Designing a nanobody against ethylmalonyl-CoA decarboxylase

The target is ethylmalonyl-CoA decarboxylase from Bacillaceae.

Target sequence: MVALEYQKADQGYGIILINRPEKRNAISEEMIAMFRRCLKQARKDNIKFLVITSAGEKMFCSGGDLTYLHANLGESEALERLNPMKDVLYEIASFPVPVIGVLNGDALGGGCELATACDIRIAKESAKFGFVQSNLGILPGWGGGVLLYEKVHPTFALQWLMEGKVYDTHLLKDKGWINRIVAEHELEDYDKLLQSYISKNSRQMLLLKKQYIKNRKRNTLYGDMSAEVEQTASIWGSEEHKLAVGKFLARK

Starting nanobody, numbered sequentially along the chain: QVQLQESGGGLVQAGSSLRLACAATGSTSNIVVMGWYRQAPGKQRGMVAIITDGGSALYADSVKGRFTISRDNAKNTVYLQMNSLKPEDTATYYCHAVDRSGLYPYTEEGSYWGQGTQVTVSS

Predicted starting complex, target first:
């Protein structure tokens, strides 16, 4: 069973599938390398757009898989472990054609950062989403806070990052983070779900994404994402981080 | 895996002291936070005191100045010294520990609870 899969659909779009539902679709170290290979292949396939989605009904992505994190993770090692996935998120945000997140379930922390790196988000109605990092005394670890400022009104981005709350799809559609809410049965047929994009040609989709990137609020996205990761690495494993984690996990 | 065993509870009169202990066994080298939570009948479980492996401690306002949390790394044991006990301190006291697997916001792993020990403070 492959934890991350890529295929080109007959209708001309690519699909990256996160396939670890038994681990709440957490991103492992090996999956980061698989992500890069999938994105490289998707670039070569001359696709109209790229879909990122997950297997299962409960989670789109719960964040990073922590089984490879162990004792005495210092600032330098935290940075080394966080940067590769930050680079993946930047590659998604800068992908030459539109990237559509099909959010089959919940996304928390790094999973919410991954969803934010997509250009648009189509979400199952029952799903919940949270930039929960502040509850743990840290910042987004993959550059997703910087990405959030690009995708929604900056006051809402600041509010969400400070509060660390988990929001429902209706609020997030009202705030512009979710573009479309769908019923669970609509996720059974991607060709029908995505027909408005399938009916367009590859050149126009590429030009639309190019214009979208040109309209970014900032010219410094990669550098700003990198600075965010450095800041969270500098506080990783701090006494404040540990205390916040202790309190947070006890509330469950 | 980590297993937690509490001791030191009991029935005492107001103004008395008790010392709770929580011994951790298993994979204890990765525990970054330990501490105490309490639950009185009909109330939600609330923080009493927590302490990191580096010695930083946090207390609920209701116990500051009366309770002291400490940790013996050689014995993998956390202690709660409870002085000037009040009837309002009556509760089941639970030991809690968190290991390093909580570094990402996936919040259900790396959290361990003891079975609890009863503290009853009579007036």
């Amino acid at each position: 069973m492959v934890a991350l899969e890529y295929q080109k659909a007959d209708q001309g779009y690519g699909i990256i599938l996160i396939n670890r539902p038994e681990k709440r679709n957490a991103i492992s170290e090996e999956m980061i390398a698989m992500f890069r290979r999938c994105l490289k292949q998707a670039r070569k396939d001359n696709i109209k757009f790229l879909v990122i989605t997950s297997a299962g009904e409960k989670m789109f992505c719960s964040g990073g898989d922590l089984t490879y994190l162990h004792a005495n993770l210092g600032e330098s090692e935290a940075l080394e472990r966080l940067n590769p996935m930050k680079d993946v998120l930047y590659e998604i945000a800068s992908f030459p054609v539109p990237v559509i997140g099909v959010l089959n379930g919940d996304a928390l922390g790094g999973g919410c950062e991954l969803a934010t790196a997509c250009d648009i988000r189509i979400a199952k109605e029952s799903a919940k989403f949270g930039f929960v990092q502040s509850n743990l005394g840290i910042l987004p670890g993959w550059g997703g806070g910087v990405l959030l400022y690009e995708k929604v009104h900056p006051t809402f981005a600041l509010q969400w990052l400070m509060e660390g709350k988990v929001y429902d799809t209706h609020l997030l559609k009202d705030k512009g983070w979710i573009n479309r809410i769908v019923a669970e049965h609509e996720l059974e047929d991607y060709d029908k779900l995505l027909q408005s994009y399938i009916s367009k040609n590859s050149r126009q989709m590429l030009l639309l994404k190019k214009q979208y990137i040109k309209n970014r609020k900032r010219n410094t996205l990669y550098g700003d994402m990198s600075a965010e990761v450095e800041q969270t690495a500098s506080i990783w494993g701090s006494e404040e981080h540990k205390l916040a984690v202790g309190k947070f996990l006890a509330r469950k | 895996q980590v297993q937690l065993q509490e001791s030191g509870g009991g029935l005492v009169q107001a103004g008395s002291s008790l010392r709770l202990a929580c011994a951790a066994t298993g994979s204890t080298s990765n525990i970054v936070v330990m501490g105490w939570y309490r639950q009185a009948p009909g109330k939600q479980r609330g923080m009493v005191a927590i302490i990191t492996d580096g010695g930083s401690a946090l207390y609920a306002d209701s116990v500051k100045g009366r309770f002291t949390i400490s940790r013996d790394n050689a014995k993998n044991t956390v202690y709660l010294q409870m002085n000037s006990l009040k009837p309002e301190d009556t509760a089941t006291y639970y030991c809690h520990a968190v290991d390093r697997s909580g570094l990402y916001p996936y919040t259900e792993e790396g959290s361990y609870w003891g079975q609890g020990t009863q503290v009853t403070v009579s007036s």

All structures and outcomes here come from computational prediction rather than measurement, and real binding may differ.

The first candidate makes two substitutions, V32->I in CDR1 and P105->S in CDR3. V32 rests against the target's K242, and P105 against its L136. Is the pair likely to hurt the interaction? No, it is predicted to help, and it becomes the running best. I32 keeps the K242 contact, while S105 has no steady partner. The binder's Y106 now reaches target Q133 and L136, and its R45 hydrogen-bonds to the target backbone at K252, though its E108 loses a salt bridge to target R24. Removing proline may let the loop settle differently, but neither substitution is tested alone.

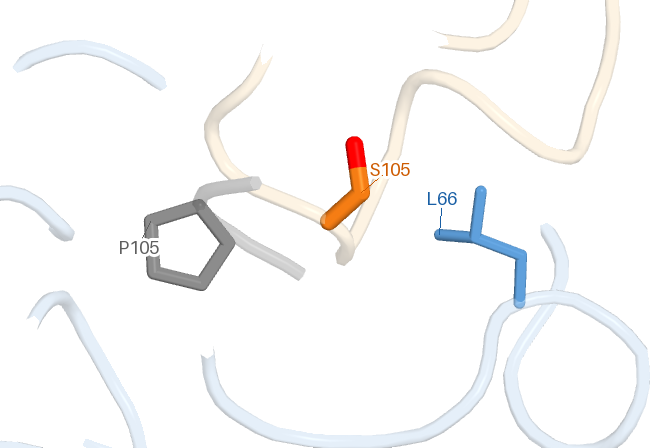
P105->S near target L66, with the old binder laid onto the new pose, the old side chain gray, the new one orange and target residues blue. Each close-up shows one of several predicted models, with close polar atoms joined by dashes; the text counts only contacts that most of the models share.

In CDR3, H96 lies against target L249 and A250, while E109 only grazes target R24 and L249. Is H96->V with E109->K a favourable change? No, the prediction is unfavourable. V96 hardly reaches A250, K109 merely brushes L249, and the binder's M47 slips off target K247. Valine may be too short to fill the space histidine occupies, though the charge reversal could also contribute.

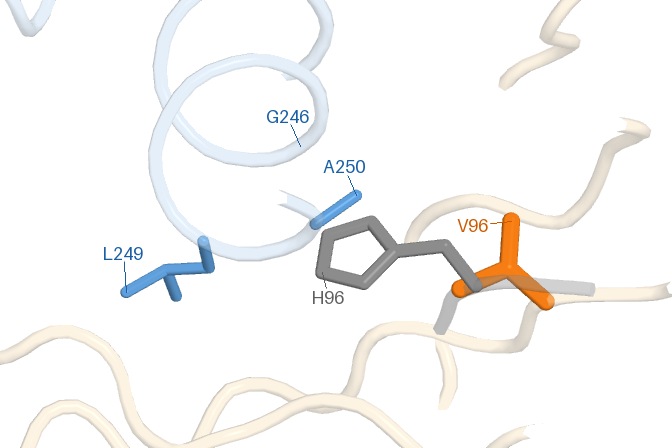
H96->V beside target G246, L249 and A250.

The binder's Y104, in CDR3, hydrogen-bonds to the target backbone at L66, T67 and L69, and sits against L66, L69, H70 and W236. Is the Y104->G candidate better, worse or the same as the running best? It is predicted to be about the same, and is not kept. Glycine retains only a faint touch on L66. The contacts do not explain why losing so much costs so little.

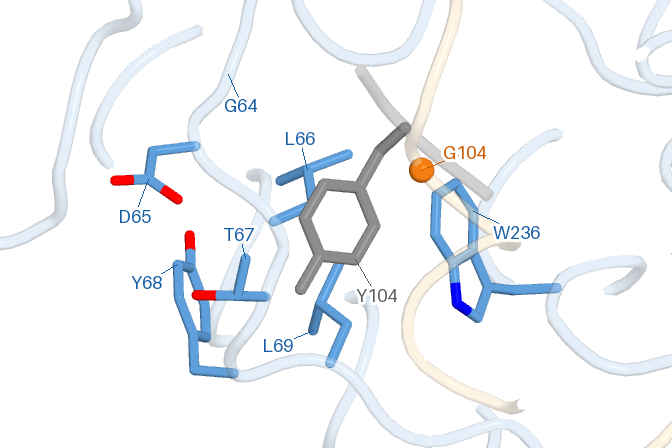
Y104->G with target residues G64 to L69 and W236.

Further along CDR3, T107 touches and hydrogen-bonds to target R24. Is the binder improved by T107->W? It appears so in the model, and this becomes the running best. Tryptophan gives up the hydrogen bond but stays against R24 and extends to target M59, S62 and L108. The binder's neighbouring Y106 moves off target Q133 and L136 and onto F248. The broad ring probably helps by covering surface that threonine cannot reach.

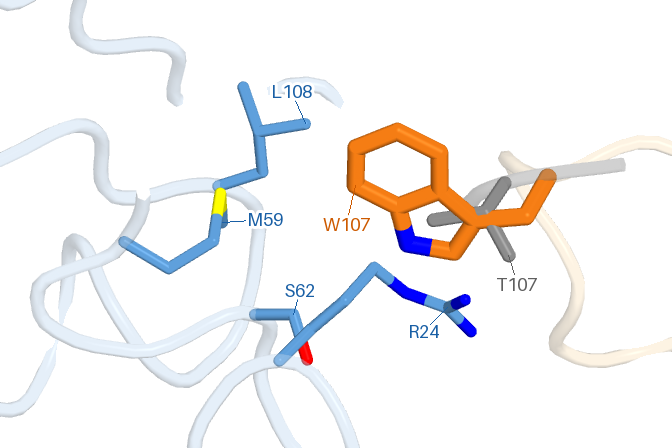
T107->W among target R24, M59, S62 and L108.

D53 in CDR2 forms a salt bridge with target K242 but also sits near the like-charged E239. G102 in CDR3 skims target V245 and L249. What, is the predicted binding consequence of D53->S with G102->R? Negligible, so the running best stands. The pose shifts, S53 has no steady contact, and R102 just brushes target T67. The binder's I32 and V33 leave K242, while its L103 gains contacts with target L66 and T67. Gains and losses may roughly cancel.

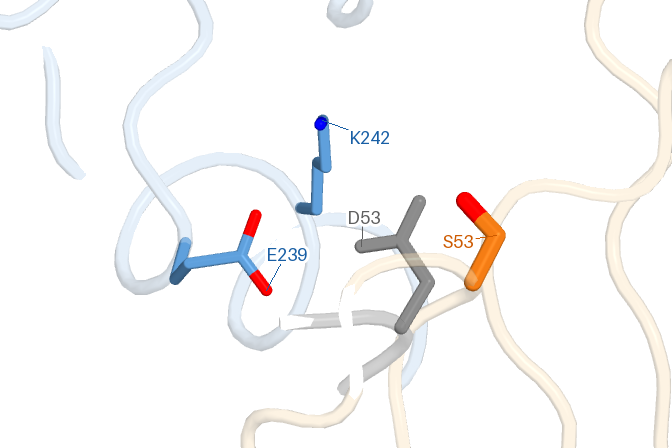
D53->S near target E239 and K242.

V33 in CDR1 leans on target K242, and E108 in CDR3 on target K252. Does V33->L with E108->D reduce binding? Yes, it is predicted to. L33 lies against target G246 instead of K242, and D108 forms a salt bridge with K252. A new charge pair is thus no guarantee of a gain. Leucine may fit this spot less well than the compact valine, but the two effects cannot be separated.

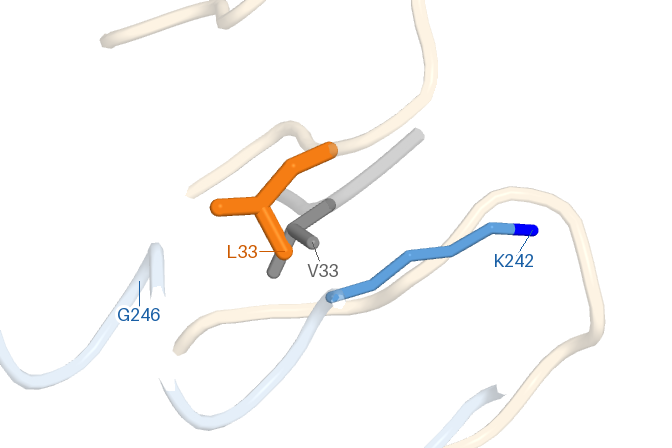
V33->L beside target K242 and G246.

The binder's S105 makes only glancing contact with target L136 and L249. Is S105->L likely to hurt the interaction? Yes, the model expects it to hurt a great deal. Leucine finds no steady partner, and the binder's L103 loses a backbone hydrogen bond to target H241. Since proline and serine are both accommodated here, the larger side chain may disturb how the loop lies.

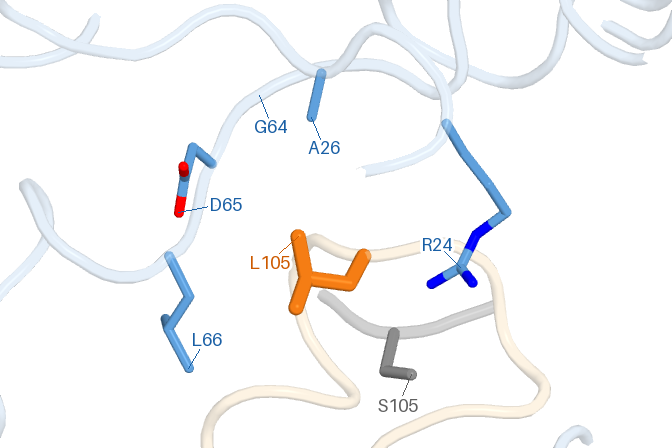
S105->L with target R24, A26, G64, D65 and L66.

I32 in CDR1 contacts target K242. L103 in CDR3 contacts target A71, H241 and K242, with that backbone hydrogen bond to H241. Is I32->T with L103->I a favourable change? No, it is computed to be unfavourable. T32 still meets K242, and I103 touches H70, A71 and H241, but its hydrogen bond is gone, as is one from the binder's S56 backbone to target E239. Isoleucine branches closer to the backbone, which may alter the loop, and threonine offers less nonpolar surface to the lysine's carbon chain.

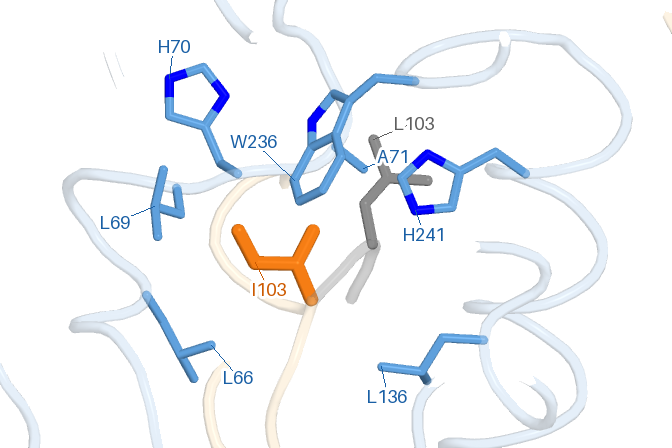
L103->I with nearby target residues including H70, A71 and H241.

In CDR2, G55 is at the edge of contact with target E239, and L58 lies along target K247. Is the candidate with G55->A and L58->E better, worse or the same? About the same, by prediction, and it is set aside. A55 remains peripheral, while E58 keeps the K247 contact and adds a salt bridge. The binder's V33 leaves target K242, and S56 loses its backbone bond to E239. Those losses, or the cost of taking charged groups out of water, may offset the new pairing.

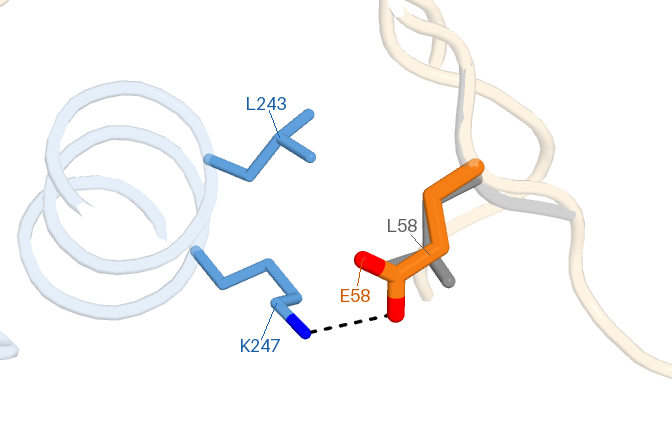
L58->E next to target L243 and K247.

S56 in CDR2 sits against target E239, hydrogen-bonding through both side chain and backbone. Is the binder improved by S56->T? It appears not; predicted binding hardly changes, so serine stays. Threonine keeps the contact and the side-chain bond but loses the backbone one. The hydroxyl common to both residues probably does the useful work.

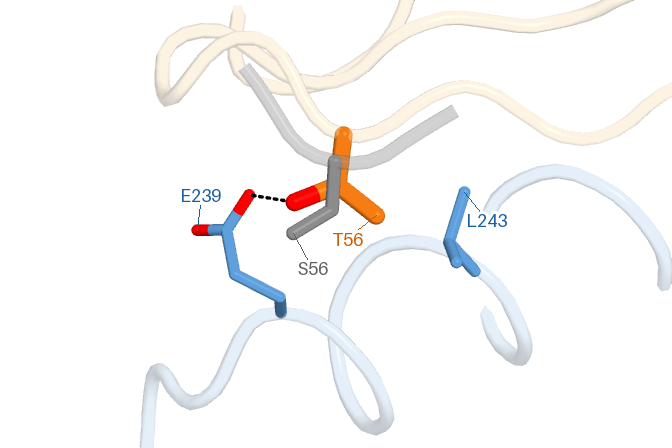
S56->T beside target E239 and L243.

The binder's V33 touches target K242, and its Y104 now touches target L66, L69 and W236. How would one sum up the predicted consequence of V33->W with Y104->H? A steep decline. The model cannot place this candidate on the target with confidence, so there are no reliable contacts to read. Because even glycine was tolerated at 104 in an earlier design, crowding by the tryptophan at 33 is a plausible suspect, though an unproven one.

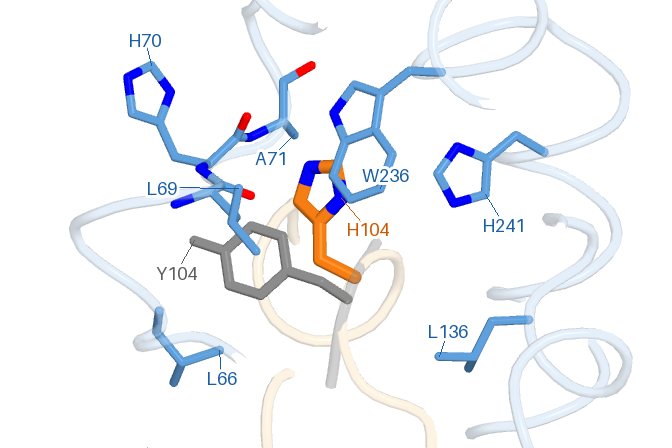
Y104->H laid onto the earlier design's pose, with target residues including L66, L69 and W236.

In CDR3, Y106 lies against target L108, V132 and F248, and E109 now forms a salt bridge with target R24. Does Y106->L with E109->G reduce binding? No, predicted binding rises sharply, making this the running best. L106 nestles against target L136, V245 and F248, while G109 only skims L249. The binder's R100 now touches target L69, hydrogen-bonds to the backbone of H70 and forms a salt bridge with E77. Leucine suits the nonpolar patch and glycine may free the loop to rearrange, but the credit belongs to the pair.

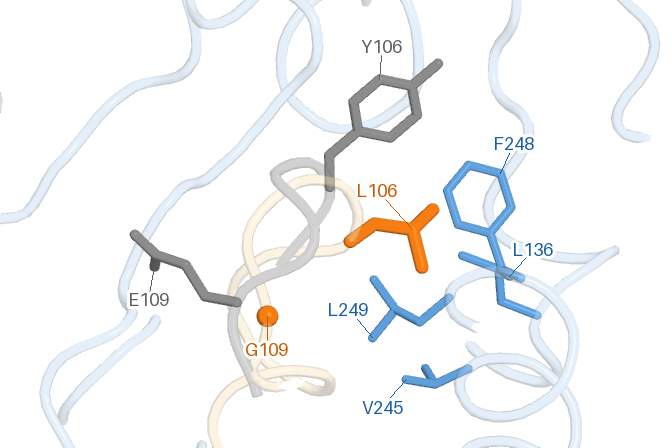
Y106->L and E109->G with target L136, V245, F248 and L249, the old binder laid onto the new pose.

D99 in CDR3 has just a marginal contact with target L69. Is D99->Q likely to hurt the interaction? Yes, and the predicted damage is large. Q99 has no steady partner, the pose shifts, and the binder's R100 loses its hold on target L69, H70 and E77. Aspartate may help shape the loop that presents R100, which would explain how a residue so loosely in contact can matter.

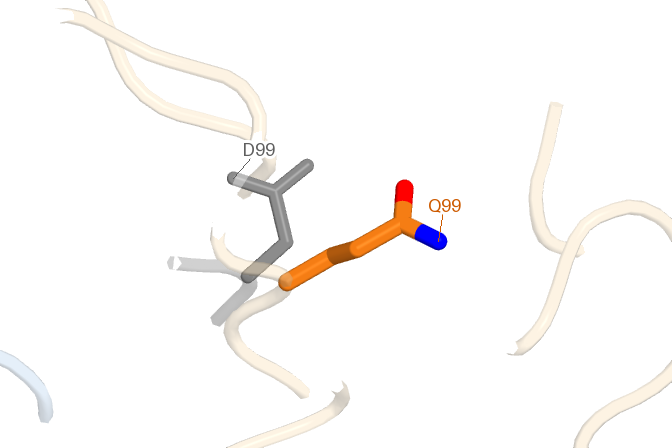
D99->Q with the old binder laid onto the new pose and no target residue close enough to draw.

The binder's V33 now only brushes target K242 and G246, while its R100 engages target L69, H70 and E77. Is V33->P with R100->K a favourable change? No, it is predicted to be strongly unfavourable. P33 meets G246, and K100 touches H70 with no salt bridge to E77. The binder's M47 and L58 also come off target K247. Lysine keeps the charge but lacks arginine's broad hydrogen-bonding tip, and proline may separately distort the end of CDR1.

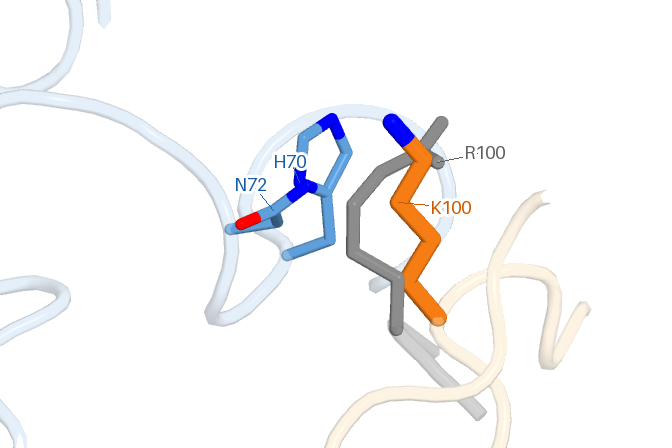
R100->K near target H70 and N72, the old binder laid onto the new pose.

Another candidate pairs R100->Y with G102->M, replacing the binder's partner for target L69, H70 and E77 along with a glycine that skims target V245 and L249. Is it better, worse or the same as the running best? Worse, according to the prediction. Y100 lies against target H70 and N72, M102 scarcely reaches T67, and the binder's S101 leaves target T67 and L69. As with lysine, the link to E77 disappears, which is a likely contributor, although the methionine may share the blame.

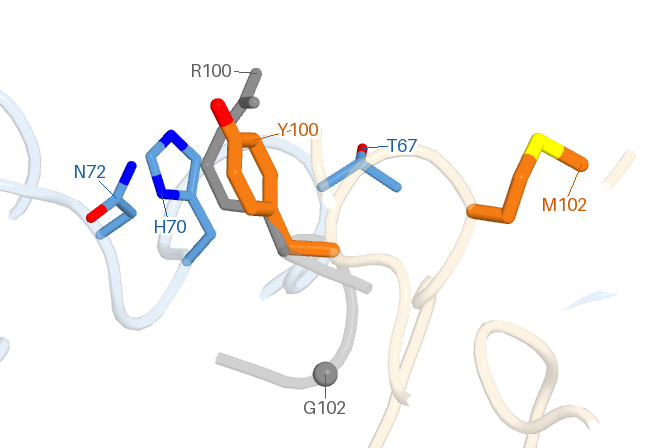
R100->Y and G102->M with target T67, H70 and N72, the old binder laid onto the new pose.

In the running best, Y104 sits among target L66, E77, A78, R81 and W236, hydrogen-bonding to the backbone of L66 and A78. The binder's G110 grazes target L249. Is the binder improved by Y104->W with G110->F? It appears not; predicted binding worsens. W104 keeps most of these neighbours and adds L82, but loses E77 and the bond to A78. F110 still only grazes L249, and the binder's R100 again lets go of target L69, H70 and E77. Either the larger ring or the loss of glycine's flexibility could unsettle the loop.

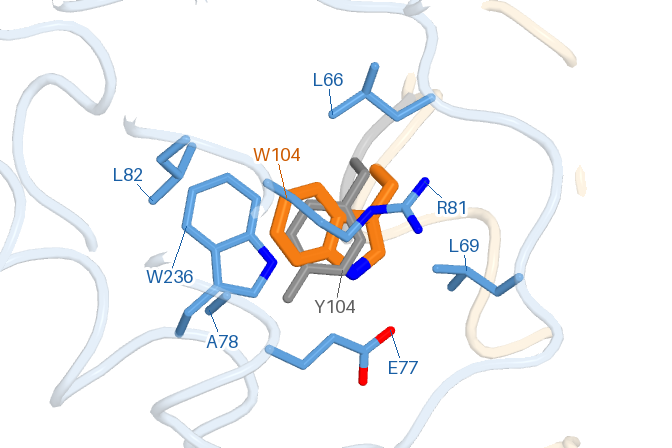
Y104->W among target residues including L66, E77, A78, R81, L82 and W236.

Y104->Q with W107->L replaces two CDR3 rings: the tyrosine between target L66, A78 and W236, and the tryptophan spanning target R24, S62, F248 and K252. What is the predicted consequence, in brief? A large decline. Q104 touches L66, L69 and W236, L107 retains only R24, and the binder's R100 loses its salt bridge to target E77. Shrinking 107 probably contributes, given the earlier gain from tryptophan alone, but glutamine's share is unknown.

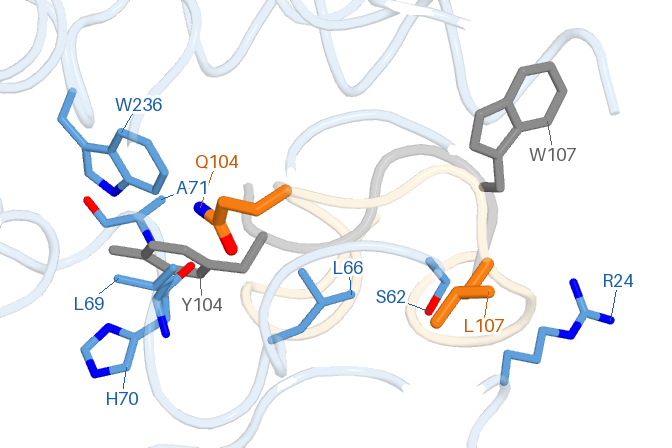
Y104->Q and W107->L with target residues including R24, S62, L66, L69 and W236, the old binder laid onto the new pose.

The best design overall carries V32->I, P105->S, Y106->L, T107->W and E109->G. It is predicted to bind far better than the starting nanobody, with a confidently modelled interface.

Final sequence: QVQLQESGGGLVQAGSSLRLACAATGSTSNIIVMGWYRQAPGKQRGMVAIITDGGSALYADSVKGRFTISRDNAKNTVYLQMNSLKPEDTATYYCHAVDRSGLYSLWEGGSYWGQGTQVTVSS

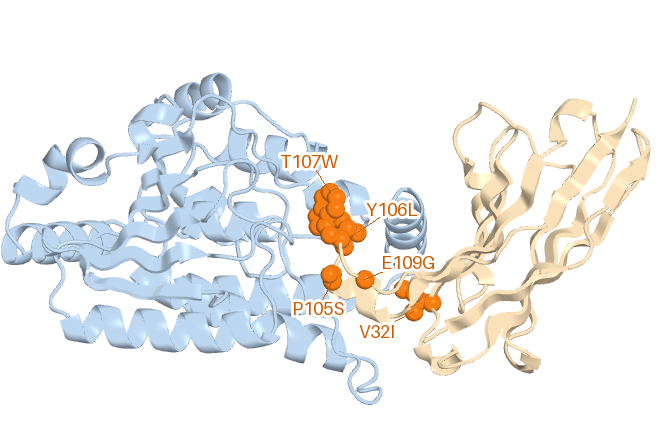
The final complex, with the target pale blue, the binder pale orange and the side chains that differ from the start as orange spheres.

Against this target, the predictions favour a binder that lies along the helix from E239 to A250 while CDR3 reaches the surrounding surface. On the binder, that means hydroxyls at 52 and 56 for target E239, and mostly nonpolar side chains at 32, 47, 50 and 98 for target K242, K247, L243 and L249. H96, Y37 and W113 cover target A250. Candidates that alter binder positions 53 and 58 fare about the same.

In CDR3, the clearest single gain is tryptophan at 107, over target R24. The predictions also favour leucine at 106 for target L136, V245 and F248, together with glycine at 109. They favour arginine at 100 for target E77, aspartate at 99 and a small residue at 105, where serine ends up hydrogen-bonding to target D65. Tyrosine at 104 is the safest choice in the final pose, although it was dispensable earlier.

The clearest things to avoid are glutamine at 99 and leucine at 105. Every candidate that replaces V33 or R100 also fares worse, though always with a second substitution present. Added salt bridges bring no predicted gain in the pairs tried, while the improvements all involve reshaping CDR3.